The target is an SRPBCC family protein from Actinomycetota.

Target sequence: MSAPTDYIEVEIAVAADVATVWSFVSDINVPAQFSREFKGAEWLDTPGLGGTFRGDNAVGDYKWSTTSVVTDFTENESFAWTVGSVDEPVAVWGFTLSGNDGDVLLKMHATMGPAMSPPRASAAKDPENAEMIISKRLHQWSKNMTATVEGIKSLSEQ

Starting minibinder, 90 residues: NPLDDPPRVVRIRVRLANDTPEIRRIVYEAMKEELDKDPELKRHVRVIINDGFDIIILPNLDPEMRERAQDYLMDVFEVAGRRIAEFRRR

Backbone model:
């Protein structure tokens, strides 16, 4: 069973230079300042395209880590990564920047992938509530994504 | 700006996991029903249905109303998800 959506995108306008916004977007630890779930990250090899990093997360007493592969790292334009396997992802995340200096459009996007994950495992154990379980996870994503883009806006406009 | 975008506060866009006319109708009806339950929020949120849908949070919305707009998205997900499951069981 699946939720009504598997893709969320949040966008916000940022009154800053593209390079300034990019400096925060491309730092894998910046979202940890704003997300209620994401606590930090560490590069496991060379930063950038094809690089891998560990992400550390917590909600209440529950802690978990992910491994991600960077699939797009285009300076001032986009930074995207896949959680898990590129061929069968757990999730796909990223940022895109567009527009002009002084009026940058910052987007954060996420796709819930088909691979087994905690929310899909919970849904499998409780099929009567599977759609609600996935929907609650996506809603948590939307809240964290909004906080992240608002935070990056705030940092960029200082 | 070559495109006349709505005022720029926050835009949340979702793409339907299974985009059929019937699924779009189920989601659209859930969005309308849940928004009708909150007349104050209804004055501050605009919903657009395309090849997906957008929730546009109007400019100058205070933090409490912004959080209500996000909670509205959760309500839509819960209702629509349940109705999609019921539709598929038929």
């Amino acid at each position: 069973m699946s939720a009504p959506t598997d893709y969320i995108e949040v966008e916000i306008a940022v009154a800053a230079d593209v390079a300034t916004v990019w400096s925060f977007v491309s730092d894998i630890n910046v979202p940890a300042q704003f997300s209620r779930e994401f606590k930090g990250a560490e590069w496991l090899d060379t930063p950038g395209l094809g690089g891998t990093f560990r992400g550390d997360n917590a909600v209440g007493d529950y802690k978990w880590s992910t491994t991600s592969v960077v699939t797009d790292f285009t300076e001032n334009e986009s930074f995207a990564w896949t959680v898990g396997s590129v061929d069968e992802p757990v999730a796909v995340w990223g940022f895109t920047l567009s527009g002009n200096d002084g009026d940058v459009l910052l987007k954060m996007h996420a796709t819930m992938g088909p691979a087994m994950s905690p929310p899909r495992a919970s849904a499998a154990k409780d099929p009567e509530n599977a759609e609600m379980i996935i929907s609650k996870r996506l809603h948590q994503w939307s809240k964290n994504m909004t906080a992240t883009v608002e935070g990056i806006k705030s940092l960029s406009e200082q | 700006n070559p495109l006349d975008d709505p005022p720029r506060v926050v835009r949340i866009r979702v793409r339907l996991a299974n985009d059929t006319p019937e699924i779009r109708r189920i989601v659209y009806e859930a969005m309308k029903e849940e928004l009708d339950k909150d007349p104050e929020l209804k004055r501050h949120v605009r919903v657009i249905i395309n090849d997906g849908f957008d929730i546009i949070i109007l400019p100058n919305l205070d933090p409490e109303m912004r959080e209500r707009a996000q909670d509205y998205l959760m309500d839509v997900f819960e209702v629509a998800g349940r109705r999609i499951a019921e539709f598929r069981r038929r």

All structures and binding effects here are computed, and would take experiments to confirm.

Step 1 applies E78F+R88Y to the starting design, the first template. Both sit in the binder's third helix, where E78 rests against target M132 and R88 hydrogen-bonds to target S2. Predicted binding is about the same, and the template stays. F78 still lies against M132, while Y88 finds no lasting partner, which suggests that neither original side chain is essential.

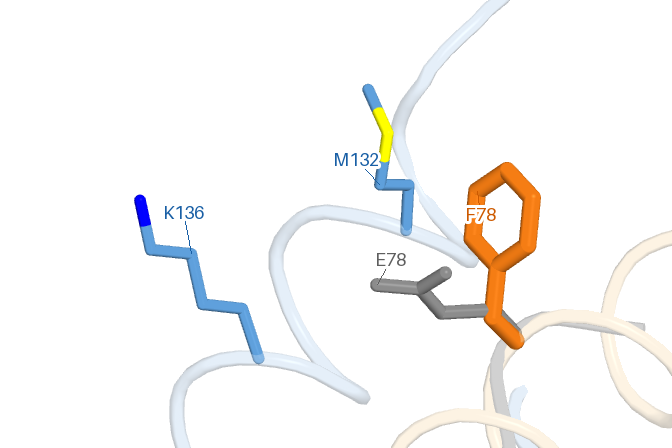
E78F beside target M132 and K136, with the old side chain in gray, the new one in orange and target residues in blue. Dashes in these pictures mark polar contacts in a single prediction; the text goes by what most predictions agree on, which may be fewer bonds.

Step 2, V10I+I12R, changes the binder's first strand, where binder V10 touches target E150 and binder I12 touches target V10. Predicted binding is much weaker, and the pair is dropped. The variant has no reliable pose. A charged arginine in a hydrophobic contact is the likelier cause, though the edits are not tested separately.

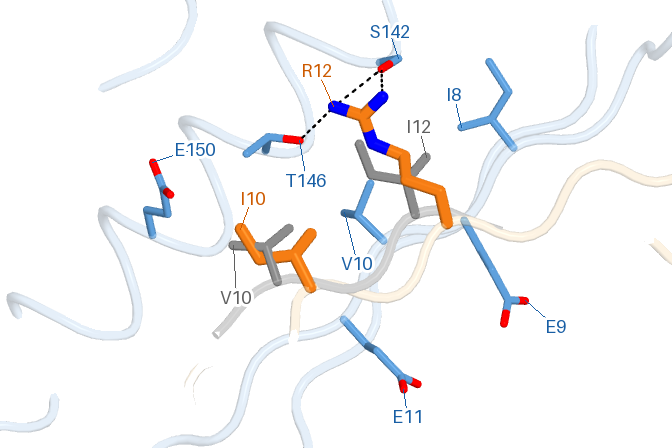
V10I+I12R with target I8, E9, V10, E11, S142, T146 and E150.

Step 3 is R13L+R89N. Binder R13, in the first strand, pairs its backbone with target E9 and lies against that residue; binder R89, in the third helix, only grazes target M1. The result is much weaker predicted binding, so neither edit is kept. The binder cannot be placed with confidence. Leucine plausibly suits the acidic E9 less well than arginine, but R89N may share the blame.

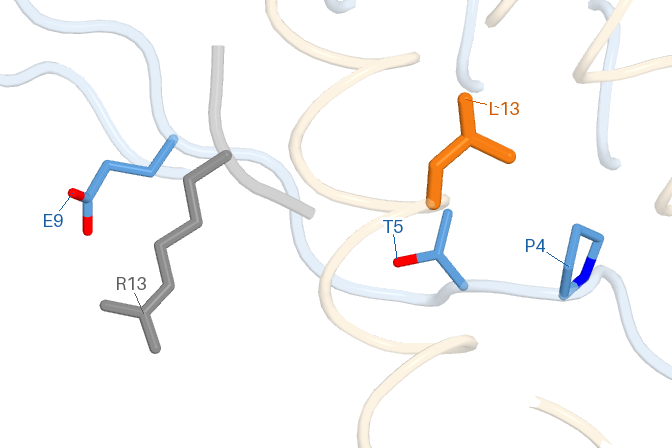
R13L, laid onto the template's pose, with target P4, T5 and E9.

In step 4, A17S alters a binder loop residue that makes a backbone hydrogen bond with target P4 and leans on target T5. Predicted binding hardly changes, and alanine stays. Serine touches both residues, moves the backbone bond to T5 and adds hydrogen bonds to target D6. Other binder residues lose contact with T5, which may cancel the gains.

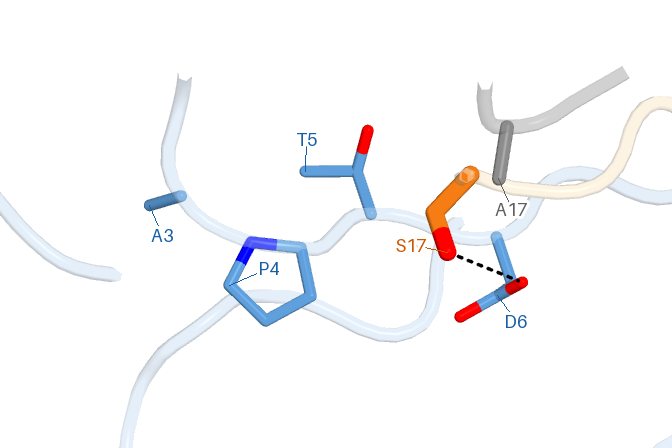
A17S next to target A3, P4, T5 and D6.

Step 5 makes I12Q+M74S. Binder I12 contacts target V10, and binder M74, in the third helix, lies against target S135, K136 and H139. Predicted binding is weaker, leaving the template as it is. No dependable pose emerges. Both edits replace hydrophobic side chains with polar ones; as in step 2, the loss fits a need for nonpolar packing at binder position 12 without proving it.

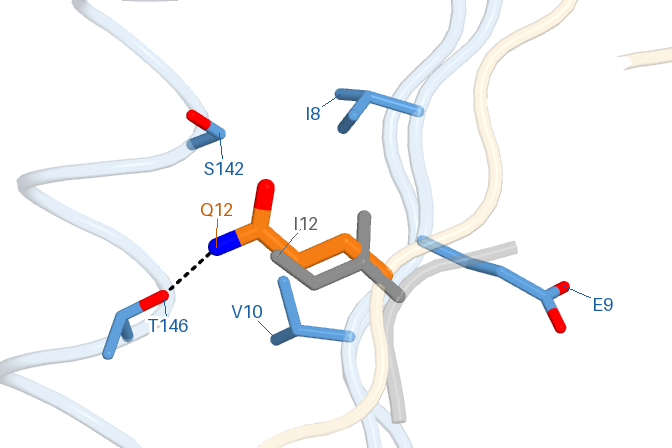
I12Q among target I8, E9, V10, S142 and T146.

Step 6, E67L, replaces a glutamate in the binder's third helix that forms a salt bridge with target K143. Predicted binding holds level, and the edit is not adopted. Leucine makes no persistent contact, and the pose shifts, bringing binder V10 against target I12 and loosening contacts with target P4 and T5. The salt bridge appears dispensable.

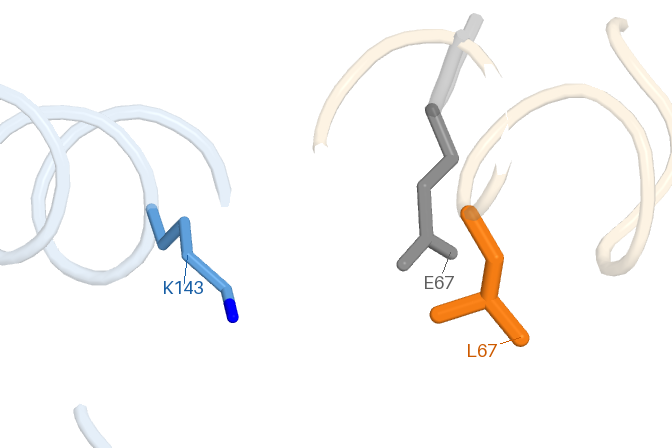
E67L with target K143.

Step 7 tries R66L in the same helix, where the arginine pairs with the charge of target E150. There is no real change in predicted binding, so R66 remains. Leucine only brushes target T146 and E150, and the bridge from binder D71 to target K143 also disappears. Such ion pairs may add little because water solvates the separated charges well.

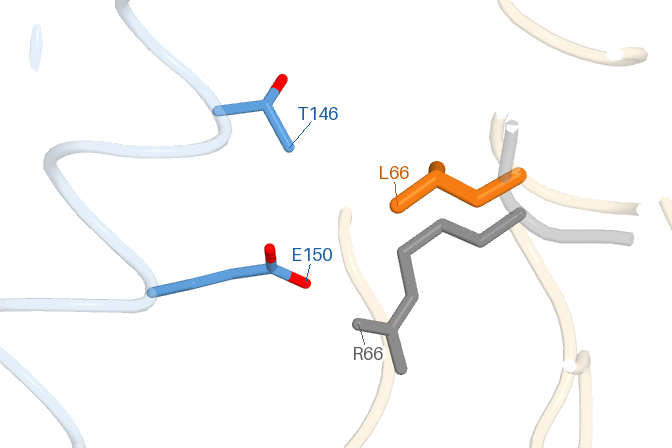
R66L near target T146 and E150.

Step 8 combines R11H+A17L. Binder R11, in the first strand, meets target E11 through a backbone hydrogen bond, packing and a salt bridge; binder A17 contacts target P4 and T5. Predicted binding comes out weaker, and both edits are set aside. Histidine keeps only the backbone bond. Leucine lies against target P4, T5 and D6, while binder R15 loses its backbone bond to target Y7. Either the thinner contact at E11 or the frayed strand pairing could be responsible.

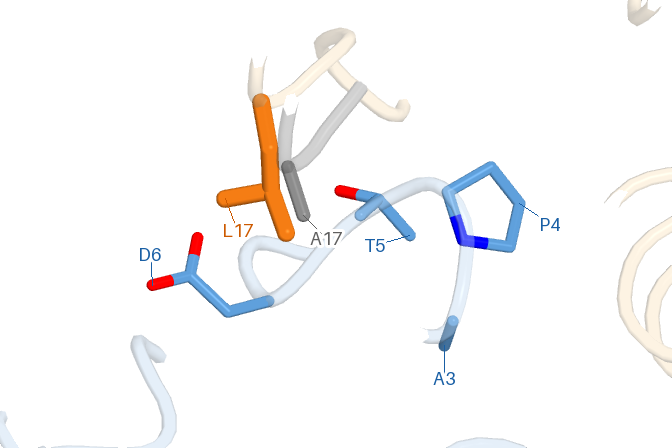
A17L beside target A3, P4, T5 and D6.

Step 9 is D71T, at the other acid in the binder's third helix that bridges to target K143. Predicted binding is essentially unchanged, and the template keeps D71. Threonine has no stable target contact, and the pose moves much as in step 6. Either acid seems expendable on its own.

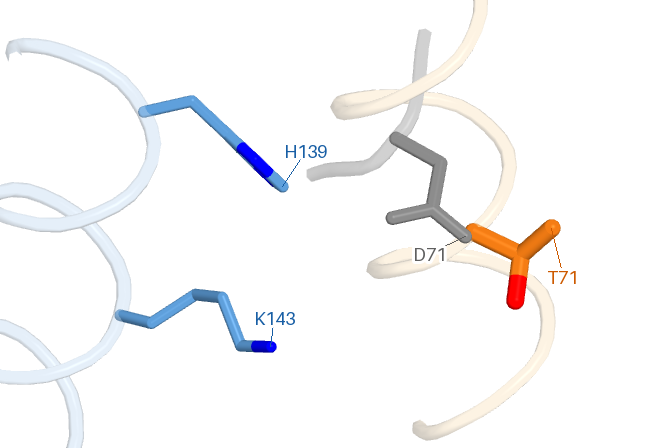
D71T with target H139 and K143.

Step 10, A69Y, changes an alanine in the binder's third helix that has no regular contact with the target. Predicted binding is much stronger, and this variant becomes the template. Tyrosine makes no steady contact either, so direct contacts do not explain the gain. The pose shifts: binder V10 meets target I12 and binder I12 meets target I8 and S142, while some contacts with target P4 and T5 go. The ring may reshape the binder's own packing, though similar strand contacts appear in steps 4 and 9 without benefit.

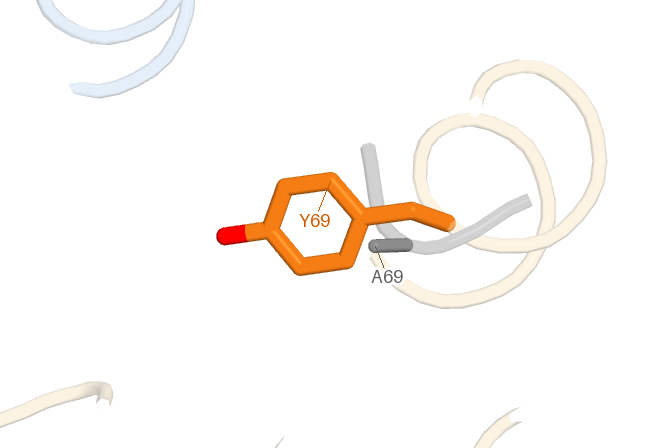
A69Y, with the old binder laid onto the new pose and no target residue close enough to draw.

Step 11 introduces R11P, where the binder's arginine lies against target E11 and pairs with its backbone. Much weaker predicted binding follows, and the edit is rejected. There is no trustworthy pose to inspect. Proline lacks an amide hydrogen and fits strands poorly, so it probably breaks the pairing between the two proteins.

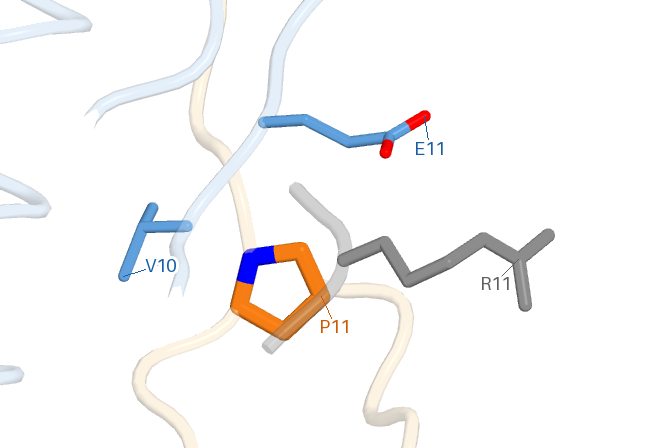
R11P, laid onto the template's pose, with target V10 and E11.

Step 12 makes R15Q further along the strand, where binder R15 pairs its backbone with target Y7 and rests against it. Predicted binding is far weaker, so arginine stays. Glutamine preserves the backbone bond but loses the packing, and binder R13 loses its salt bridge to target E9. New contacts elsewhere, including binder N18 with target E131, do not compensate. Arginine's long chain and flat cationic tip likely suit tyrosine better.

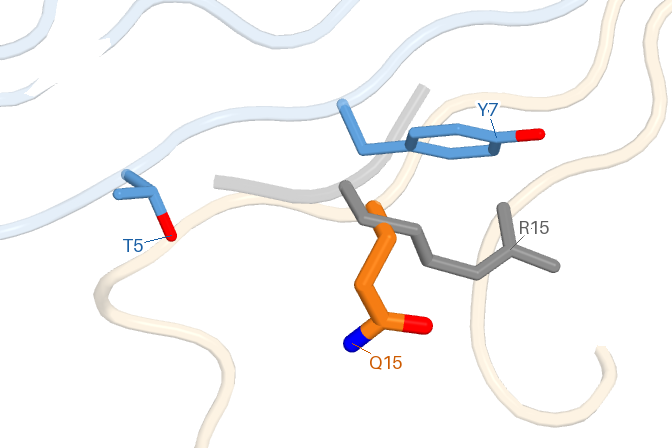
R15Q next to target T5 and Y7.

In step 13, A80V enlarges a residue of the binder's third helix that just reaches target M132. This makes predicted binding much weaker, and it is not carried forward. Valine holds no contact with the target, and the pose shifts, separating binder I12 from target S142 and binder N60 from target E150. A branched side chain may crowd this spot or destabilize the helix.

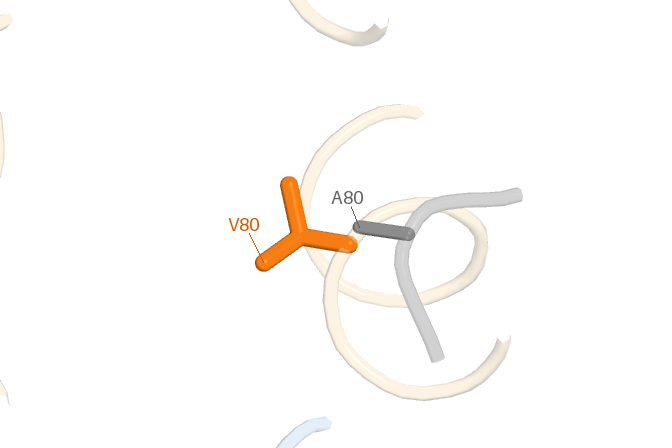
A80V, with the old binder laid onto the new pose and no target residue near enough to show.

Step 14, Q70D, edits a glutamine in the binder's third helix that sits against target K143. Predicted binding is stronger, and the template now carries A69Y+Q70D. Aspartate forms a salt bridge with K143 and a hydrogen bond with target H139. Binder Y69 also settles against H139, although binder I12 leaves target S142. A short acid seems well placed to engage both the lysine and the histidine.

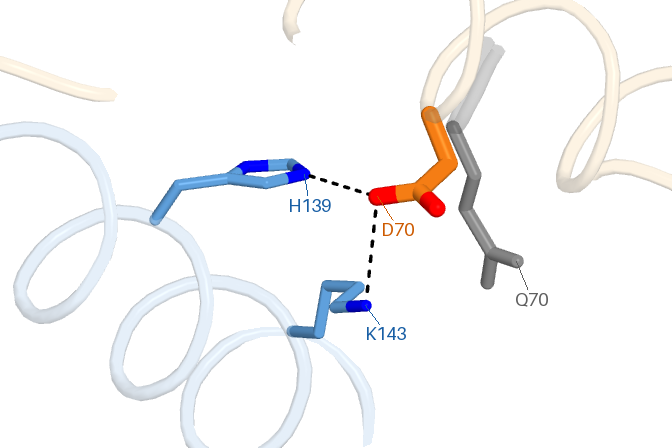
Q70D with target H139 and K143.

Step 15 tests L16H in the loop after the binder's first strand. The leucine lightly touches target P4, T5 and D6, along with E131, I134, S135 and L138 on the target's helix. Predicted binding turns weaker, and leucine is retained. Histidine hydrogen-bonds to D6 and presses on S135, but these contacts may not repay the cost of taking a polar ring out of water into partly hydrophobic surroundings.

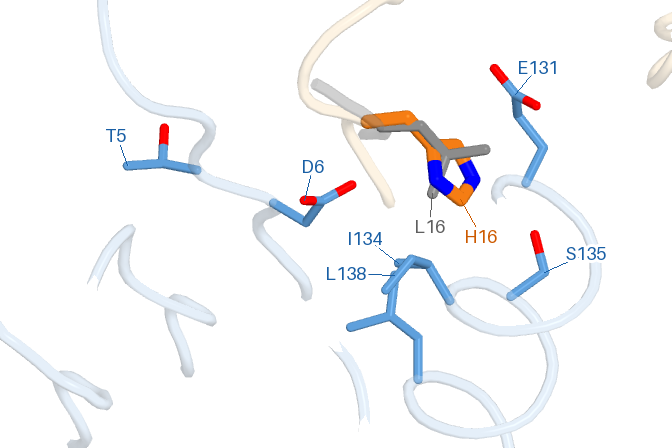
L16H among target T5, D6, E131, I134, S135 and L138.

Step 16 is R11T, at the binder arginine that pairs with and lies along target E11. The variant has weaker predicted binding and is dropped. Threonine, like histidine in step 8, keeps the backbone bond without the packing. Binder R15 also slips off target Y7, and binder F77 off target M132. Since threonine favors strands, the loss suggests that arginine's reach or charge matters as well.

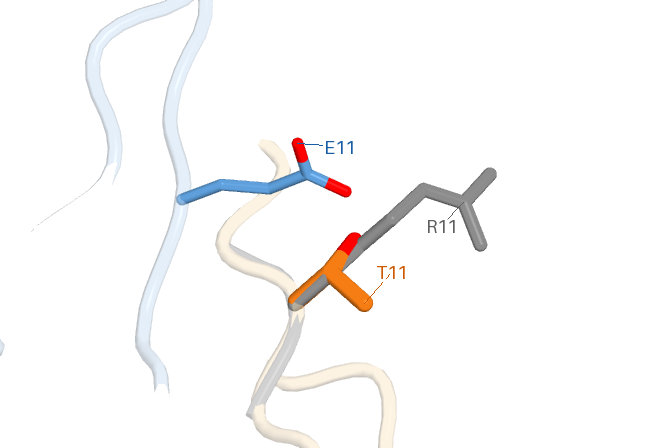
R11T opposite target E11.

Step 17 brings P7N+A85R. Binder P7, in a loop, skims target A13, and binder A85, in the third helix, has no consistent partner. Predicted binding is stronger, and both edits join the template. N7 only grazes target A13 and D103, whereas R85 lies against target E128 and hydrogen-bonds to target N129; binder P59 also meets target E150. Arginine reaching this acidic loop is a plausible reason, but neither edit is isolated.

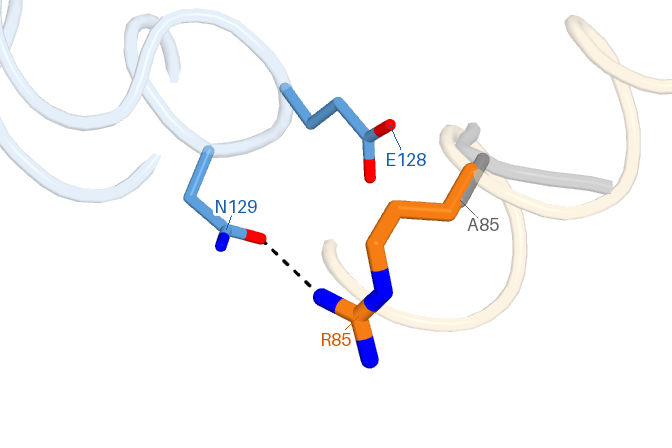
A85R beside target E128 and N129.

The best design overall carries P7N+A69Y+Q70D+A85R, with a confidently modelled interface and much stronger predicted binding than the start.

Final sequence: NPLDDPNRVVRIRVRLANDTPEIRRIVYEAMKEELDKDPELKRHVRVIINDGFDIIILPNLDPEMRERYDDYLMDVFEVAGRRIREFRRR

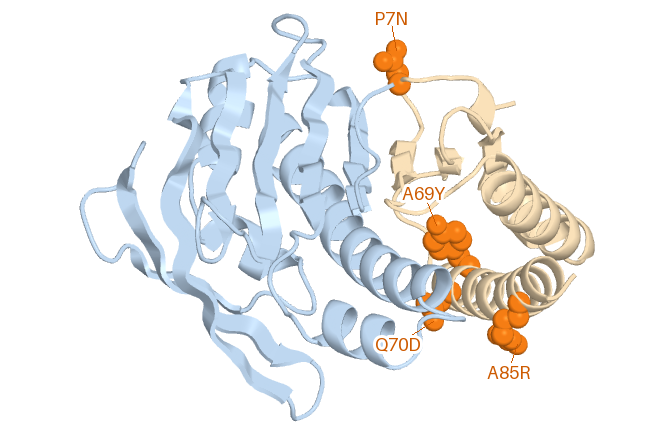
The whole final complex, with the target in pale blue, the binder in pale orange and side chains that differ from the start as orange spheres.

The predictions favor a binder strand that pairs with the target's strand from Y7 to E11. Along it they prefer arginine at binder positions 11 and 15, against target E11 and Y7. Paired edits also point, less firmly, to arginine at 13 by target E9 and a hydrophobic residue at 12 against target I8 and V10. In the following binder loop, leucine is preferred to histidine at 16.

On the binder's third helix, they favor tyrosine at 69, aspartate at 70 facing target H139 and K143, a small residue at 80 and possibly arginine at 85 toward target E128 and N129. Binder L73 and F77 cover the target's helix, though neither is varied, and the salt bridges from binder positions 66, 67 and 71 each seem optional in the starting design. The changes to avoid are proline in the pairing strand, shorter replacements for its arginines, a branched side chain at 80 and, probably, polar residues at the hydrophobic contacts.